Side-chain swaps in an antibody Fv against parvalbumin

Target, parvalbumin: MSLTSILSADAIDCALKDCQAPDSFSPKKFFQLCGMTKKSPQDVKNIFNILDNDASGFIEEDELKFFLQRFSGGARVLTDKETKAFLAAADDDSDGKIGAEEFQAMVLS

Starting Fv, numbered sequentially along each chain: VH: EVQLVQSGAEVKKPGASVKVSCKASGYTALVLPIHWVRQAPGQGLEWIGGIYANRGRTFYRRKFQGRVTMTADTSTSTVYMELSSLRSEDTAVYYCARKAIFVVGFAYWGQGTLVTVSS VL: DVQVTQSPSSLSASVGDRVTITCRSSESVTDKSGFHWLSWYLHKPGKAPQLLIYEGSTRLSGVPDRFSGSGSGTDFTLTISSLQPEDFATYYCQQSKTLTRTFGQGTKVEIK

Computed backbone of the complex, before any changes:
Amino acid sequence: MSLTSILSADAIDCALKDCQAPDSFSPKKFFQLCGMTKKSPQDVKNIFNILDNDASGFIEEDELKFFLQRFSGGARVLTDKETKAFLAAADDDSDGKIGAEEFQAMVLS
Amino acid sequence: EVQLVQSGAEVKKPGASVKVSCKASGYTALVLPIHWVRQAPGQGLEWIGGIYANRGRTFYRRKFQGRVTMTADTSTSTVYMELSSLRSEDTAVYYCARKAIFVVGFAYWGQGTLVTVSS
Amino acid sequence: DVQVTQSPSSLSASVGDRVTITCRSSESVTDKSGFHWLSWYLHKPGKAPQLLIYEGSTRLSGVPDRFSGSGSGTDFTLTISSLQPEDFATYYCQQSKTLTRTFGQGTKVEIK
């Protein structure tokens, strides 16, 4: 299953353009622009499973910095600050991971 | 939105235990840890610890290690903080608190539970 | 534990005054990515604490813009640009870089 089977390619392109500049990425705004916020909980879970590259059940900090590249291979790497802010948005016990439930809460909240 | 509703005030004698409940409601109620913070009369805020029910983890400030136990009942979305071997200096208002998604800080707070320890 | 100390412990001010409260930690609460693990709360008697500022300087939605936060590393500042009657409260900073959260001892802001 690919991200474009769930999300509009045009919406993805719009979301990526919105955050092209370093330190301009906002997870909440990105989820809205790419259409994730209107998807069912199951669709969001399917997106998480696509992003969970090693099927560990978590998106780890090392994977998270490449978040935009999962949507387009030519996209930039997130800055360290953006990556930490993204992780800190859900991770309250400092284990360096985002689980499926945290991800779904970030998208659908 | 998340709402935190705590159990009522308690009066205890020294040496007893108290168990305060915090019921979390809302879409993301137990997705993130529930923390406990207290304030003794005339004192500042003091973090006690927290419980991450989804990951089966508890974490306590060293000062309270051995006297505090936090548990959760996920079927009722309720967490509990039990403090044992109570002393008069444990008299305080006890709050449960949680961060919001996208907010690094405690955006949600219970109403507080007054625990009075006196003979 | 990371020790967090506020200054002053109390102050008296008039409506309209600029108020500055400082927070100093025993070790940096700014990580190597530049992320500031520092929050500010307002607390009034009989009410739960209220989050004002997180990430050093980010204002929580709904908090008036007269509240601002700044600083990095071990030194942070909360500024109230024009004190209002409802701002009379005790203010706390809190670090969350470590799993053990620690609050400053509080700064009581009283109306003259």
């Amino acid at each position: 299953m690919s991200l474009t089977s769930i999300l509009s390619a045009d919406a993805i392109d719009c979301a990526l353009k919105d955050c092209q500049a370093p330190d301009s990425f906002s997870p909440k705004k990105f989820f809205q622009l790419c259409g994730m916020t209107k998807k069912s909980p199951q669709d969001v879970k399917n997106i998480f499973n696509i992003l969970d590259n090693d099927a560990s059940g978590f998106i780890e900090e090392d994977e998270l910095k490449f978040f935009l590249q999962r949507f387009s291979g030519g996209a930039r790497v997130l800055t360290d600050k953006e990556t930490k802010a993204f992780l800190a948005a859900a991770d309250d016990d400092s284990d360096g991971k985002i689980g499926a439930e945290e991800f779904q809460a970030m998208v659908l909240s | 939105e998340v709402q935190l509703v705590q159990s009522g005030a308690e009066v205890k004698k020294p040496g007893a235990s108290v168990k305060v409940s915090c019921k979390a409601s809302g879409y993301t109620a137990l997705v993130l840890p529930i923390h406990w913070v207290r304030q003794a009369p005339g004192q500042g805020l003091e973090w006690i610890g927290g419980i991450y029910a989804n990951r089966g983890r508890t974490f306590y400030r060293r000062k309270f290690q051995g006297r505090v136990t936090m548990t959760a009942d996920t079927s009722t979305s309720t967490v509990y903080m039990e403090l044992s071997s109570l002393r008069s200096e444990d008299t305080a208002v006890y709050y449960c608190a949680r961060k919001a998604i996208f907010v690094v800080g405690f955006a949600y707070w219970g109403q507080g539970t007054l625990v009075t320890v006196s003979s | 534990d990371v020790q967090v100390t506020q200054s002053p412990s109390s102050l008296s001010a008039s409506v309209g005054d600029r108020v500055t409260i400082t927070c100093r930690s025993s070790e940096s609460v700014t990580d190597k990515s530049g992320f500031h693990w520092l929050s500010w709360y307002l607390h009034k008697p009989g009410k739960a604490p209220q989050l004002l500022i997180y990430e050093g300087s980010t204002r929580l939605s709904g908090v008036p813009d007269r509240f601002s936060g700044s600083g990095s590393g071990t030194d942070f500042t909360l500024t109230i640009s024009s004190l209002q009657p409802e701002d009379f409260a005790t203010y706390y900073c809190q670090q969350s870089k470590t799993l053990t959260r620690t609050f400053g001892q509080g700064t009581k802001v009283e109306i003259k």

Every structure here, and every judgment of whether a swap raises, lowers or preserves binding, is computed rather than measured.

1. If I introduce phenylalanine in place of heavy Thr28, does predicted binding go down? Result: No, it goes up, and this mutant becomes the current lead. In CDR-H1, threonine rests against target Ala105 alone, whereas phenylalanine covers Gln104, Ala105 and Leu108 along one helix. Heavy Val31 also gains contact with target Ala105, and heavy Ile101 with target Ala90. The broad ring probably helps by burying more of this partly nonpolar helix face.

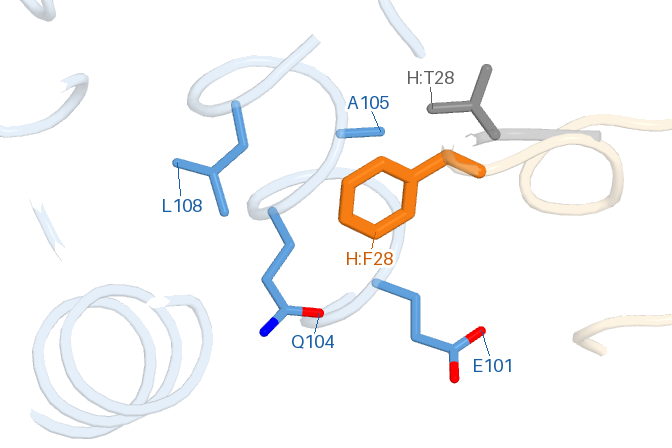
Phenylalanine (orange) in place of heavy Thr28 (gray), with target Glu101, Gln104, Ala105 and Leu108 (blue). Each close-up shows one of several predicted models, with close polar atoms joined by dashes; some don't hold up in repeat predictions, and the text doesn't count them.

2. Is the mutant with leucine in place of light Arg101 predicted to be the better binder here? Result: No, it is predicted to be far worse than the current lead. This CDR-L3 arginine holds target Asp92 through a salt bridge and a hydrogen bond to its backbone. A leucine side chain can supply neither, which may be why the mutant cannot be placed reliably on the target.

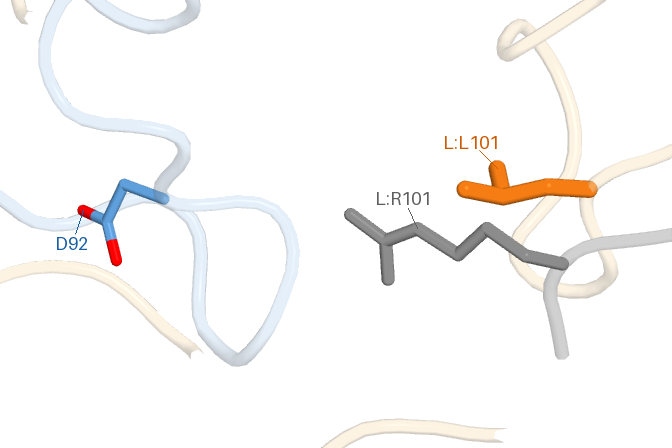
Leucine in place of light Arg101, with target Asp92.

3. What would you expect serine in place of heavy Ala100 to do to the strength of binding, if anything? Result: It is predicted to weaken it greatly. Either residue at this CDR-H3 position only grazes target Ala89, although neighbouring heavy Ile101 loses contact with target Ala90. The contacts do not explain so large a fall. Perhaps the added hydroxyl disturbs the shape of the loop.

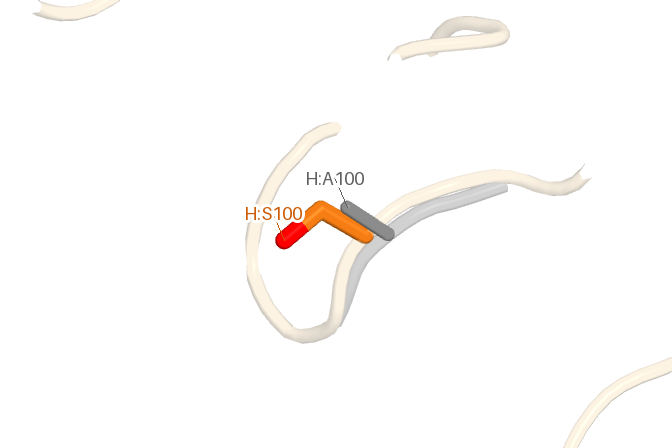
Serine in place of heavy Ala100, with no target residue near enough to be drawn.

4. May I ask whether valine in place of heavy Phe102 is bad news for binding? Result: Yes, the prediction is very bad news. From CDR-H3, phenylalanine lies against target Pro27, Lys28, Ala89 and Met106, and its backbone hydrogen-bonds to that of Ala89. With valine, no dependable arrangement of the complex emerges. Valine is also nonpolar, but is probably too short to span residues contributed by separate helices.

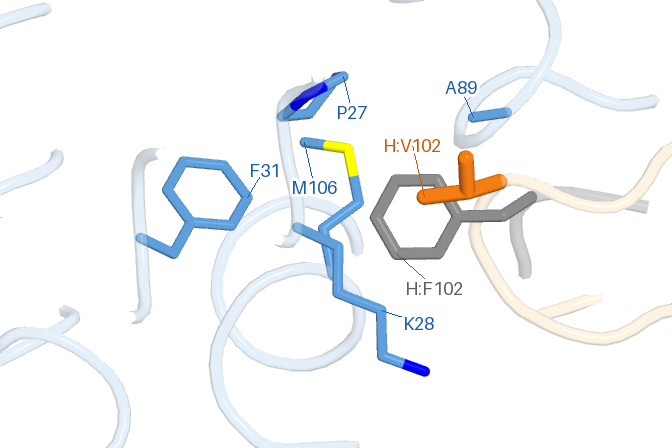
Valine in place of heavy Phe102, with target Pro27, Lys28, Phe31, Ala89 and Met106.

5. So if I introduce arginine in place of heavy Tyr27 and tyrosine in place of light Leu99, does predicted binding go down? Result: Yes, it drops. Heavy position 27 trades packing against target Leu108 for a hydrogen bond to its backbone. Light Tyr99 keeps leucine's contact with target Asp93 and bonds to its backbone too. Elsewhere, heavy Tyr52 shifts its hydrogen bonding from target Glu102 to Asp93, while heavy Arg55 and Ile101 leave target Phe58 and Ala90, respectively. The new bonds may not repay the lost packing, but neither swap can be blamed alone.

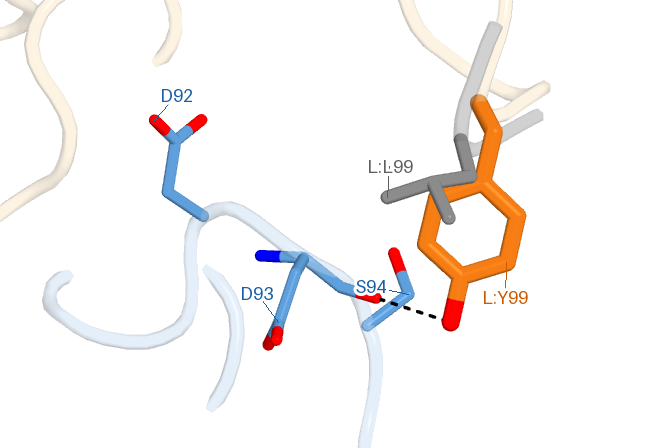
Tyrosine in place of light Leu99, with target Asp92, Asp93 and Ser94.

6. Is the mutant with phenylalanine in place of heavy Tyr27 and lysine in place of heavy Arg55 predicted to be the better binder? Result: No, it is predicted to be comparable, and the current lead stays. In CDR-H2, lysine keeps arginine's salt bridges to target Asp93, Asp95 and Glu102, but not its contact with Phe58. Heavy positions 27 and 28 both lose touch with target Leu108. Keeping a positive charge beside the acidic cluster may matter more than those packing contacts.

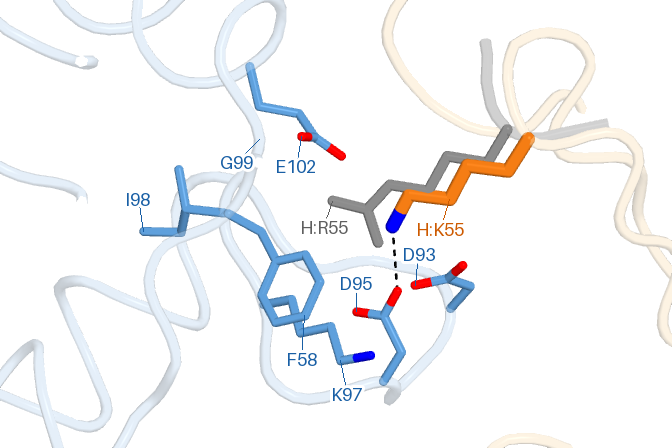
Lysine in place of heavy Arg55, with target residues including Phe58, Asp93, Asp95 and Glu102.

7. What, if anything, would you expect valine in place of heavy Ile101 to do to binding? Result: It is predicted to weaken it sharply. Isoleucine reaches from CDR-H3 to target Ala90, Ala105 and Met106, while valine retains only Met106. Heavy Arg55 loses its bridge to target Asp93 and light Trp37 leaves target Lys84, though heavy Phe59 settles against that aspartate. Being one carbon smaller, valine probably leaves a nonpolar hollow underfilled.

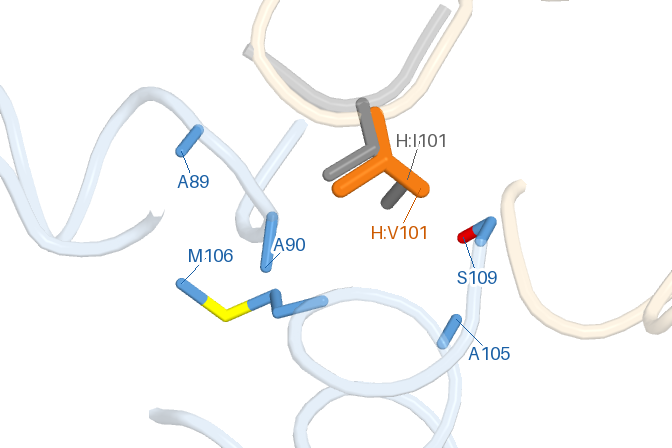
Valine in place of heavy Ile101, with target Ala89, Ala90, Ala105, Met106 and Ser109.

8. Would you say that arginine in place of heavy His35 is bad news for binding? Result: Yes, predicted binding is weaker. The CDR-H1 histidine hydrogen-bonds to target Asp92, and arginine forms salt bridges with both Asp92 and Asp93. However, heavy Pro33 leaves target Asp92, heavy Arg55 loses its bridge to target Asp93, and heavy Ile101 leaves target Ala90. The charge suits this acidic loop, but the longer side chain may crowd its neighbours.

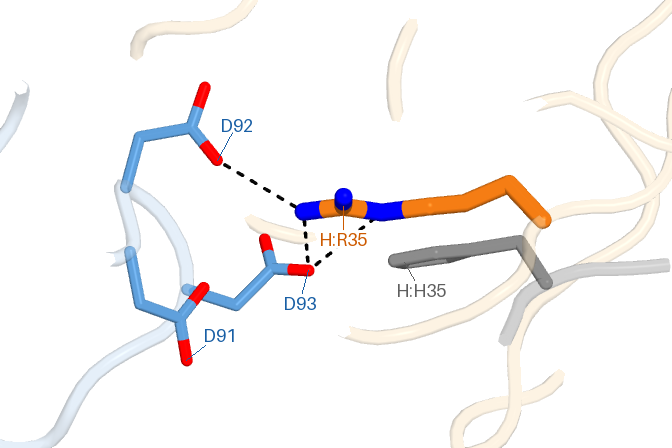
Arginine in place of heavy His35, with target Asp91, Asp92 and Asp93.

9. If I introduce tyrosine in place of heavy Leu32 and proline in place of heavy Tyr52, does predicted binding go down? Result: Yes, it falls. Heavy Tyr32 keeps leucine's contact with target Ala90 and adds Asp92. Proline gives up the old tyrosine's packing against target Asp93 and its hydrogen bond to Glu102. Heavy Arg55 and Arg57 both lose bridges to target Asp93, and heavy Ile101 leaves target Ala90. Proline may distort CDR-H2, or the new ring may crowd the site; this pair cannot tell us which.

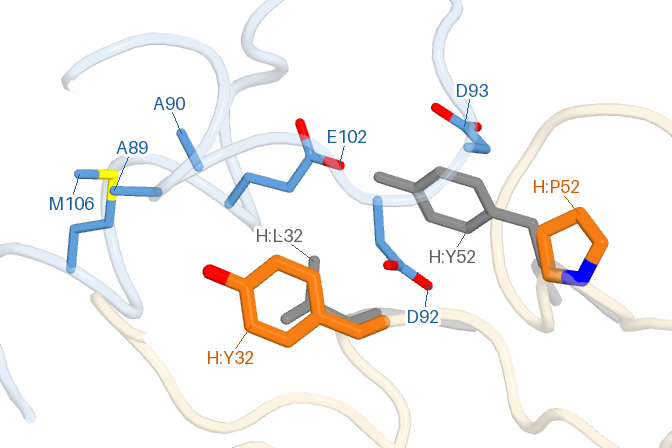
Tyrosine in place of heavy Leu32 and proline in place of heavy Tyr52, with target residues including Ala90, Asp92, Asp93 and Glu102.

10. Is the mutant with histidine in place of heavy Asn54 and aspartate in place of heavy Phe102 predicted to bind better? Result: No, it is predicted to be far worse. In the current lead, the asparagine hydrogen-bonds to target Glu101 and the ring sits among target Pro27, Lys28, Ala89 and Met106. The mutant yields no trustworthy complex to compare. A charge in that largely nonpolar site is the likelier culprit, since valine there also fares badly, but histidine's share is unknown.

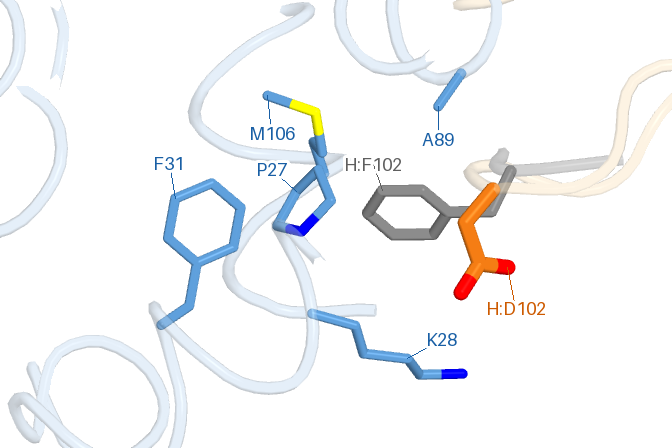
Aspartate in place of heavy Phe102, with target Pro27, Lys28, Phe31, Ala89 and Met106.

11. What would you expect leucine in place of heavy Asn54 to do to the strength of binding? Result: Probably nothing, as the prediction is about level and the current lead stays. This CDR-H2 position exchanges a hydrogen bond to target Glu101 for packing against the same residue, and heavy Arg55 loses its bridge to target Asp93. Either those polar links are worth little here, or the new packing makes up for them.

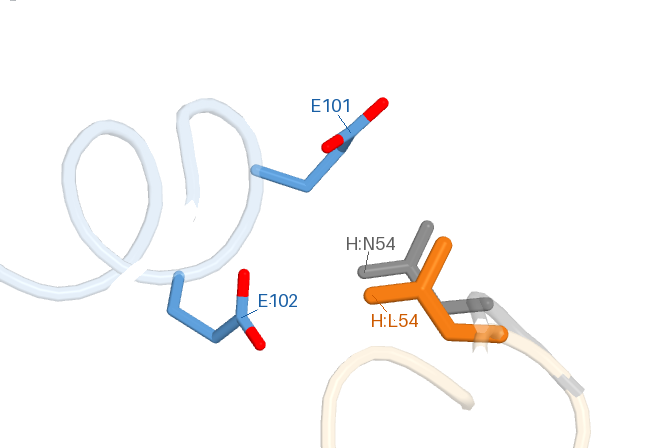
Leucine in place of heavy Asn54, with target Glu101 and Glu102.

12. May I ask whether asparagine in place of heavy Phe28 is bad news for binding? Result: Yes, predicted binding is much weaker. Phenylalanine covers target Gln104, Ala105 and Leu108, whereas with asparagine the Fv finds no convincing position on the target. Both threonine and asparagine trail phenylalanine here, which suggests that this helix face prefers a large nonpolar partner to a small polar one.

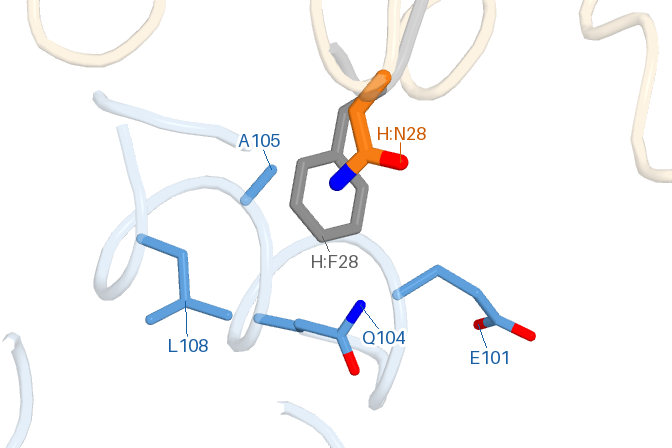
Asparagine in place of heavy Phe28, with target Glu101, Gln104, Ala105 and Leu108.

13. So if I introduce methionine in place of heavy Phe59 and proline in place of light Ser33, does predicted binding go down? Result: Yes, it drops. The phenylalanine only brushes target Asp93, and methionine makes no lasting contact. In CDR-L1, proline extends serine's contact with target Asp80 to Lys81 and Lys84. Yet light Trp37 leaves target Lys84, heavy Arg55 leaves target Phe58, and heavy Tyr52 loses its bond to target Glu102. Proline may gain its contacts at the tryptophan's expense, though the two swaps cannot be separated.

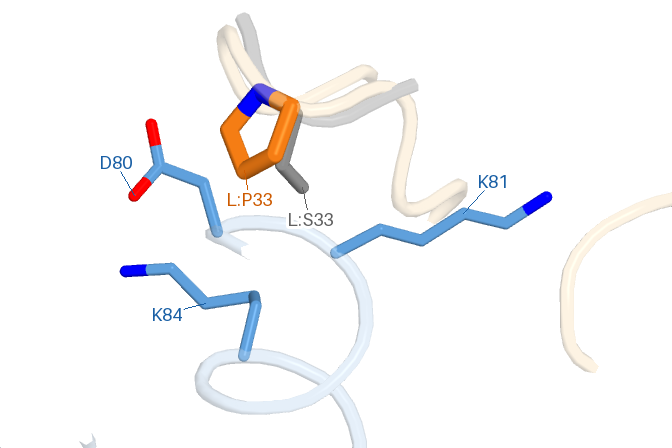
Proline in place of light Ser33, with target Asp80, Lys81 and Lys84.

14. Is the mutant with serine in place of heavy Tyr52 predicted to be the better binder here? Result: Yes, it is predicted to be better, and it becomes the current lead, keeping heavy Phe28. Tyrosine leans on target Asp93 and hydrogen-bonds to Glu102. Serine hardly reaches Asp93, but heavy Phe59 now rests against it. The direct contacts do not explain the gain. A small side chain may let CDR-H2 settle more comfortably, without the backbone constraint that proline imposes.

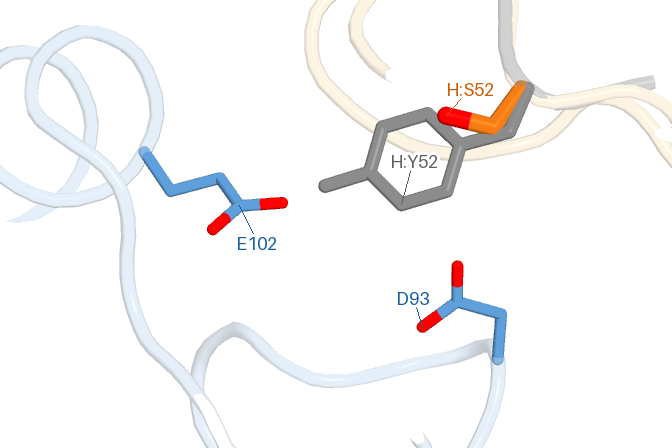
Serine in place of heavy Tyr52, with target Asp93 and Glu102.

15. What would you expect lysine in place of heavy Phe59, together with tyrosine in place of heavy Val104, to do to binding? Result: They are predicted to strengthen it, and both join the current lead. Lysine gives up the ring's contact with target Asp93. In CDR-H3, where valine meets only target Ala88, tyrosine lies across Ala85, Ala88 and Ala89 and hydrogen-bonds to the Ala85 backbone. Light Glu55 gains a salt bridge to target Lys81, and heavy Lys99 and light Leu99 add packing. Heavy Arg57 and Ile101 lose some, and heavy Phe102 loses its backbone bond to target Ala89. The tyrosine looks the likelier contributor, but this mutant alone cannot assign credit.

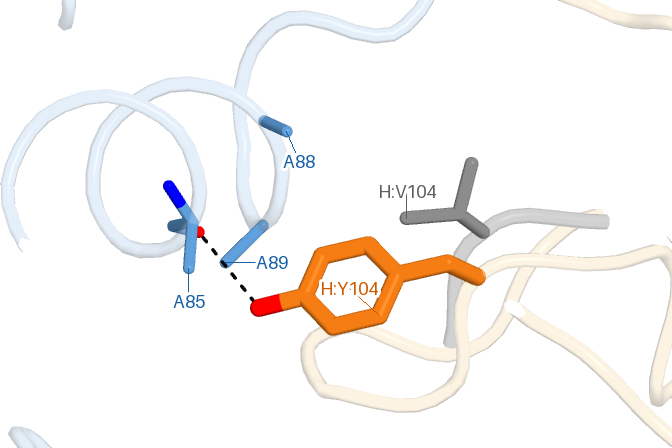
Tyrosine in place of heavy Val104, with target Ala85, Ala88 and Ala89.

16. Would you say that lysine in place of heavy Arg57, with valine in place of heavy Tyr104, is bad news for binding? Result: Yes, predicted binding is far weaker. Lysine preserves the salt bridge to target Asp95, but valine keeps only target Ala88. Light Glu55 loses its bridge to target Lys81, and heavy Lys99 its packing against target Ala89. Extra packing by heavy Ile101 and Phe102 apparently fails to compensate. The contacts point toward the missing tyrosine, without clearing the lysine.

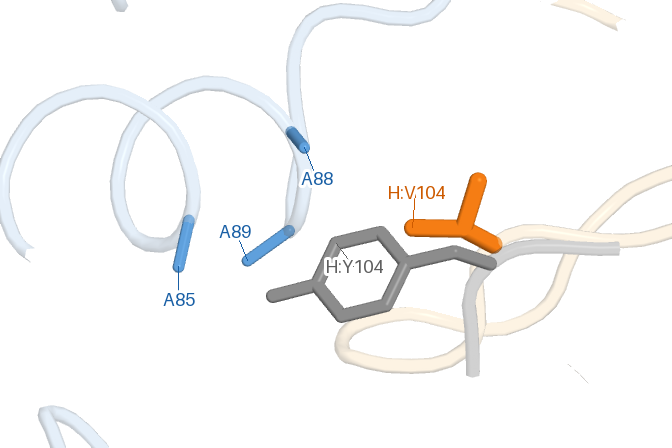
Valine in place of heavy Tyr104, with target Ala85, Ala88 and Ala89.

17. If I introduce only valine in place of heavy Tyr104, does predicted binding go down? Result: Yes, it drops steeply. This position again loses target Ala85 and Ala89, and the bridge from light Glu55 to target Lys81 goes too. Heavy Ser52 gains a hydrogen bond to target Asp93, and heavy Ile101 reaches target Ala90 and Ala105, without rescuing the mutant. The single swap isolates the tyrosine's importance to the current lead. Small alanines probably let its ring lie close and its hydroxyl reach the helix backbone.

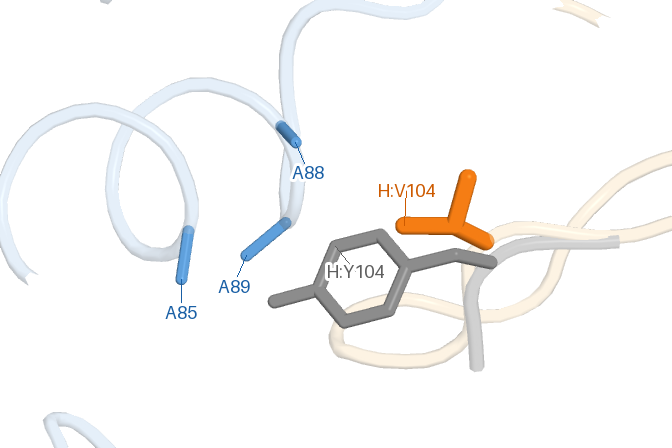
Valine in place of heavy Tyr104, beside target Ala85, Ala88 and Ala89.

18. Is the mutant with methionine in place of heavy Lys99 predicted to be the better binder? Result: No, it is predicted to be worse. At this CDR-H3 position, both side chains lie against target Ala89 and Asp92, but only lysine hydrogen-bonds to the backbone of Ala88 and Ala89. Its charged tip probably suits the carbonyl oxygens exposed at the end of that helix, to which methionine's side chain offers no donor.

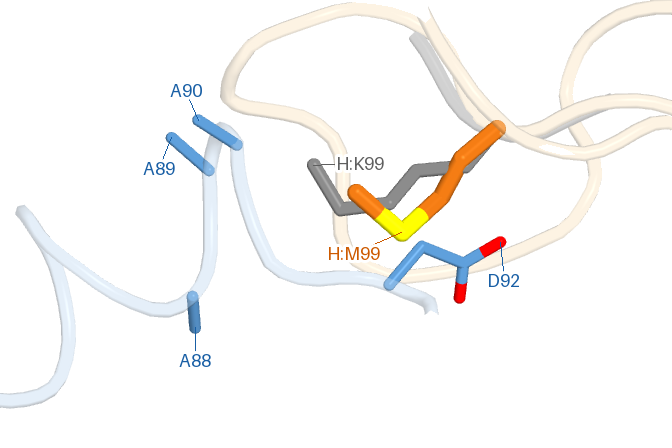
Methionine in place of heavy Lys99, with target Ala88, Ala89, Ala90 and Asp92.

The best design overall is mutant 15, which differs from the start by heavy Phe28, Ser52, Lys59 and Tyr104. It is predicted to bind far better than the start, and its interface is modelled with confidence.

Its sequence: VH: EVQLVQSGAEVKKPGASVKVSCKASGYFALVLPIHWVRQAPGQGLEWIGGISANRGRTKYRRKFQGRVTMTADTSTSTVYMELSSLRSEDTAVYYCARKAIFVYGFAYWGQGTLVTVSS VL: DVQVTQSPSSLSASVGDRVTITCRSSESVTDKSGFHWLSWYLHKPGKAPQLLIYEGSTRLSGVPDRFSGSGSGTDFTLTISSLQPEDFATYYCQQSKTLTRTFGQGTKVEIK

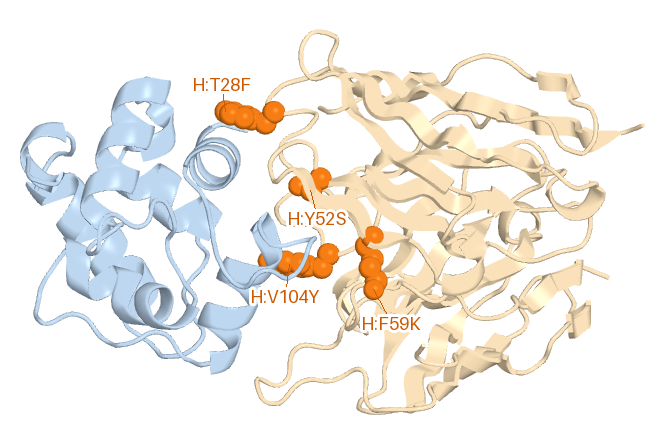
The whole final complex, with parvalbumin pale blue, the Fv pale orange and the side chains that differ from the start as orange spheres.

What, then, does parvalbumin want from a binder? On its helices, the predictions favor large side chains with broad nonpolar surfaces. Heavy Phe28 covers the region of target Ala105 and Leu108, heavy Ile101 and Phe102 gather around target Ala89 and Met106, and heavy Tyr104 spans target Ala85, Ala88 and Ala89. Light Phe35 and Trp37 also meet that last helix, though neither is varied here.

Around the acidic loop, the predictions favor positive charges and hydrogen-bond donors that fit the space. Light Arg101 and heavy His35 hold target Asp92, heavy Arg55 and Arg57 pair with target Asp95, and heavy Lys99 bonds to the adjoining helix end. Serine is preferred to tyrosine at heavy position 52, while leucine at heavy 54 and lysine at heavy 55 appear tolerated.

The predictions argue against shrinking the nonpolar anchors or making them small and polar, removing the charge of light Arg101 or heavy Lys99, and putting serine at heavy 100 or arginine at heavy 35. They also favor judging a swap by the whole interface, since several mutants that gain local contacts lose others nearby and fare worse.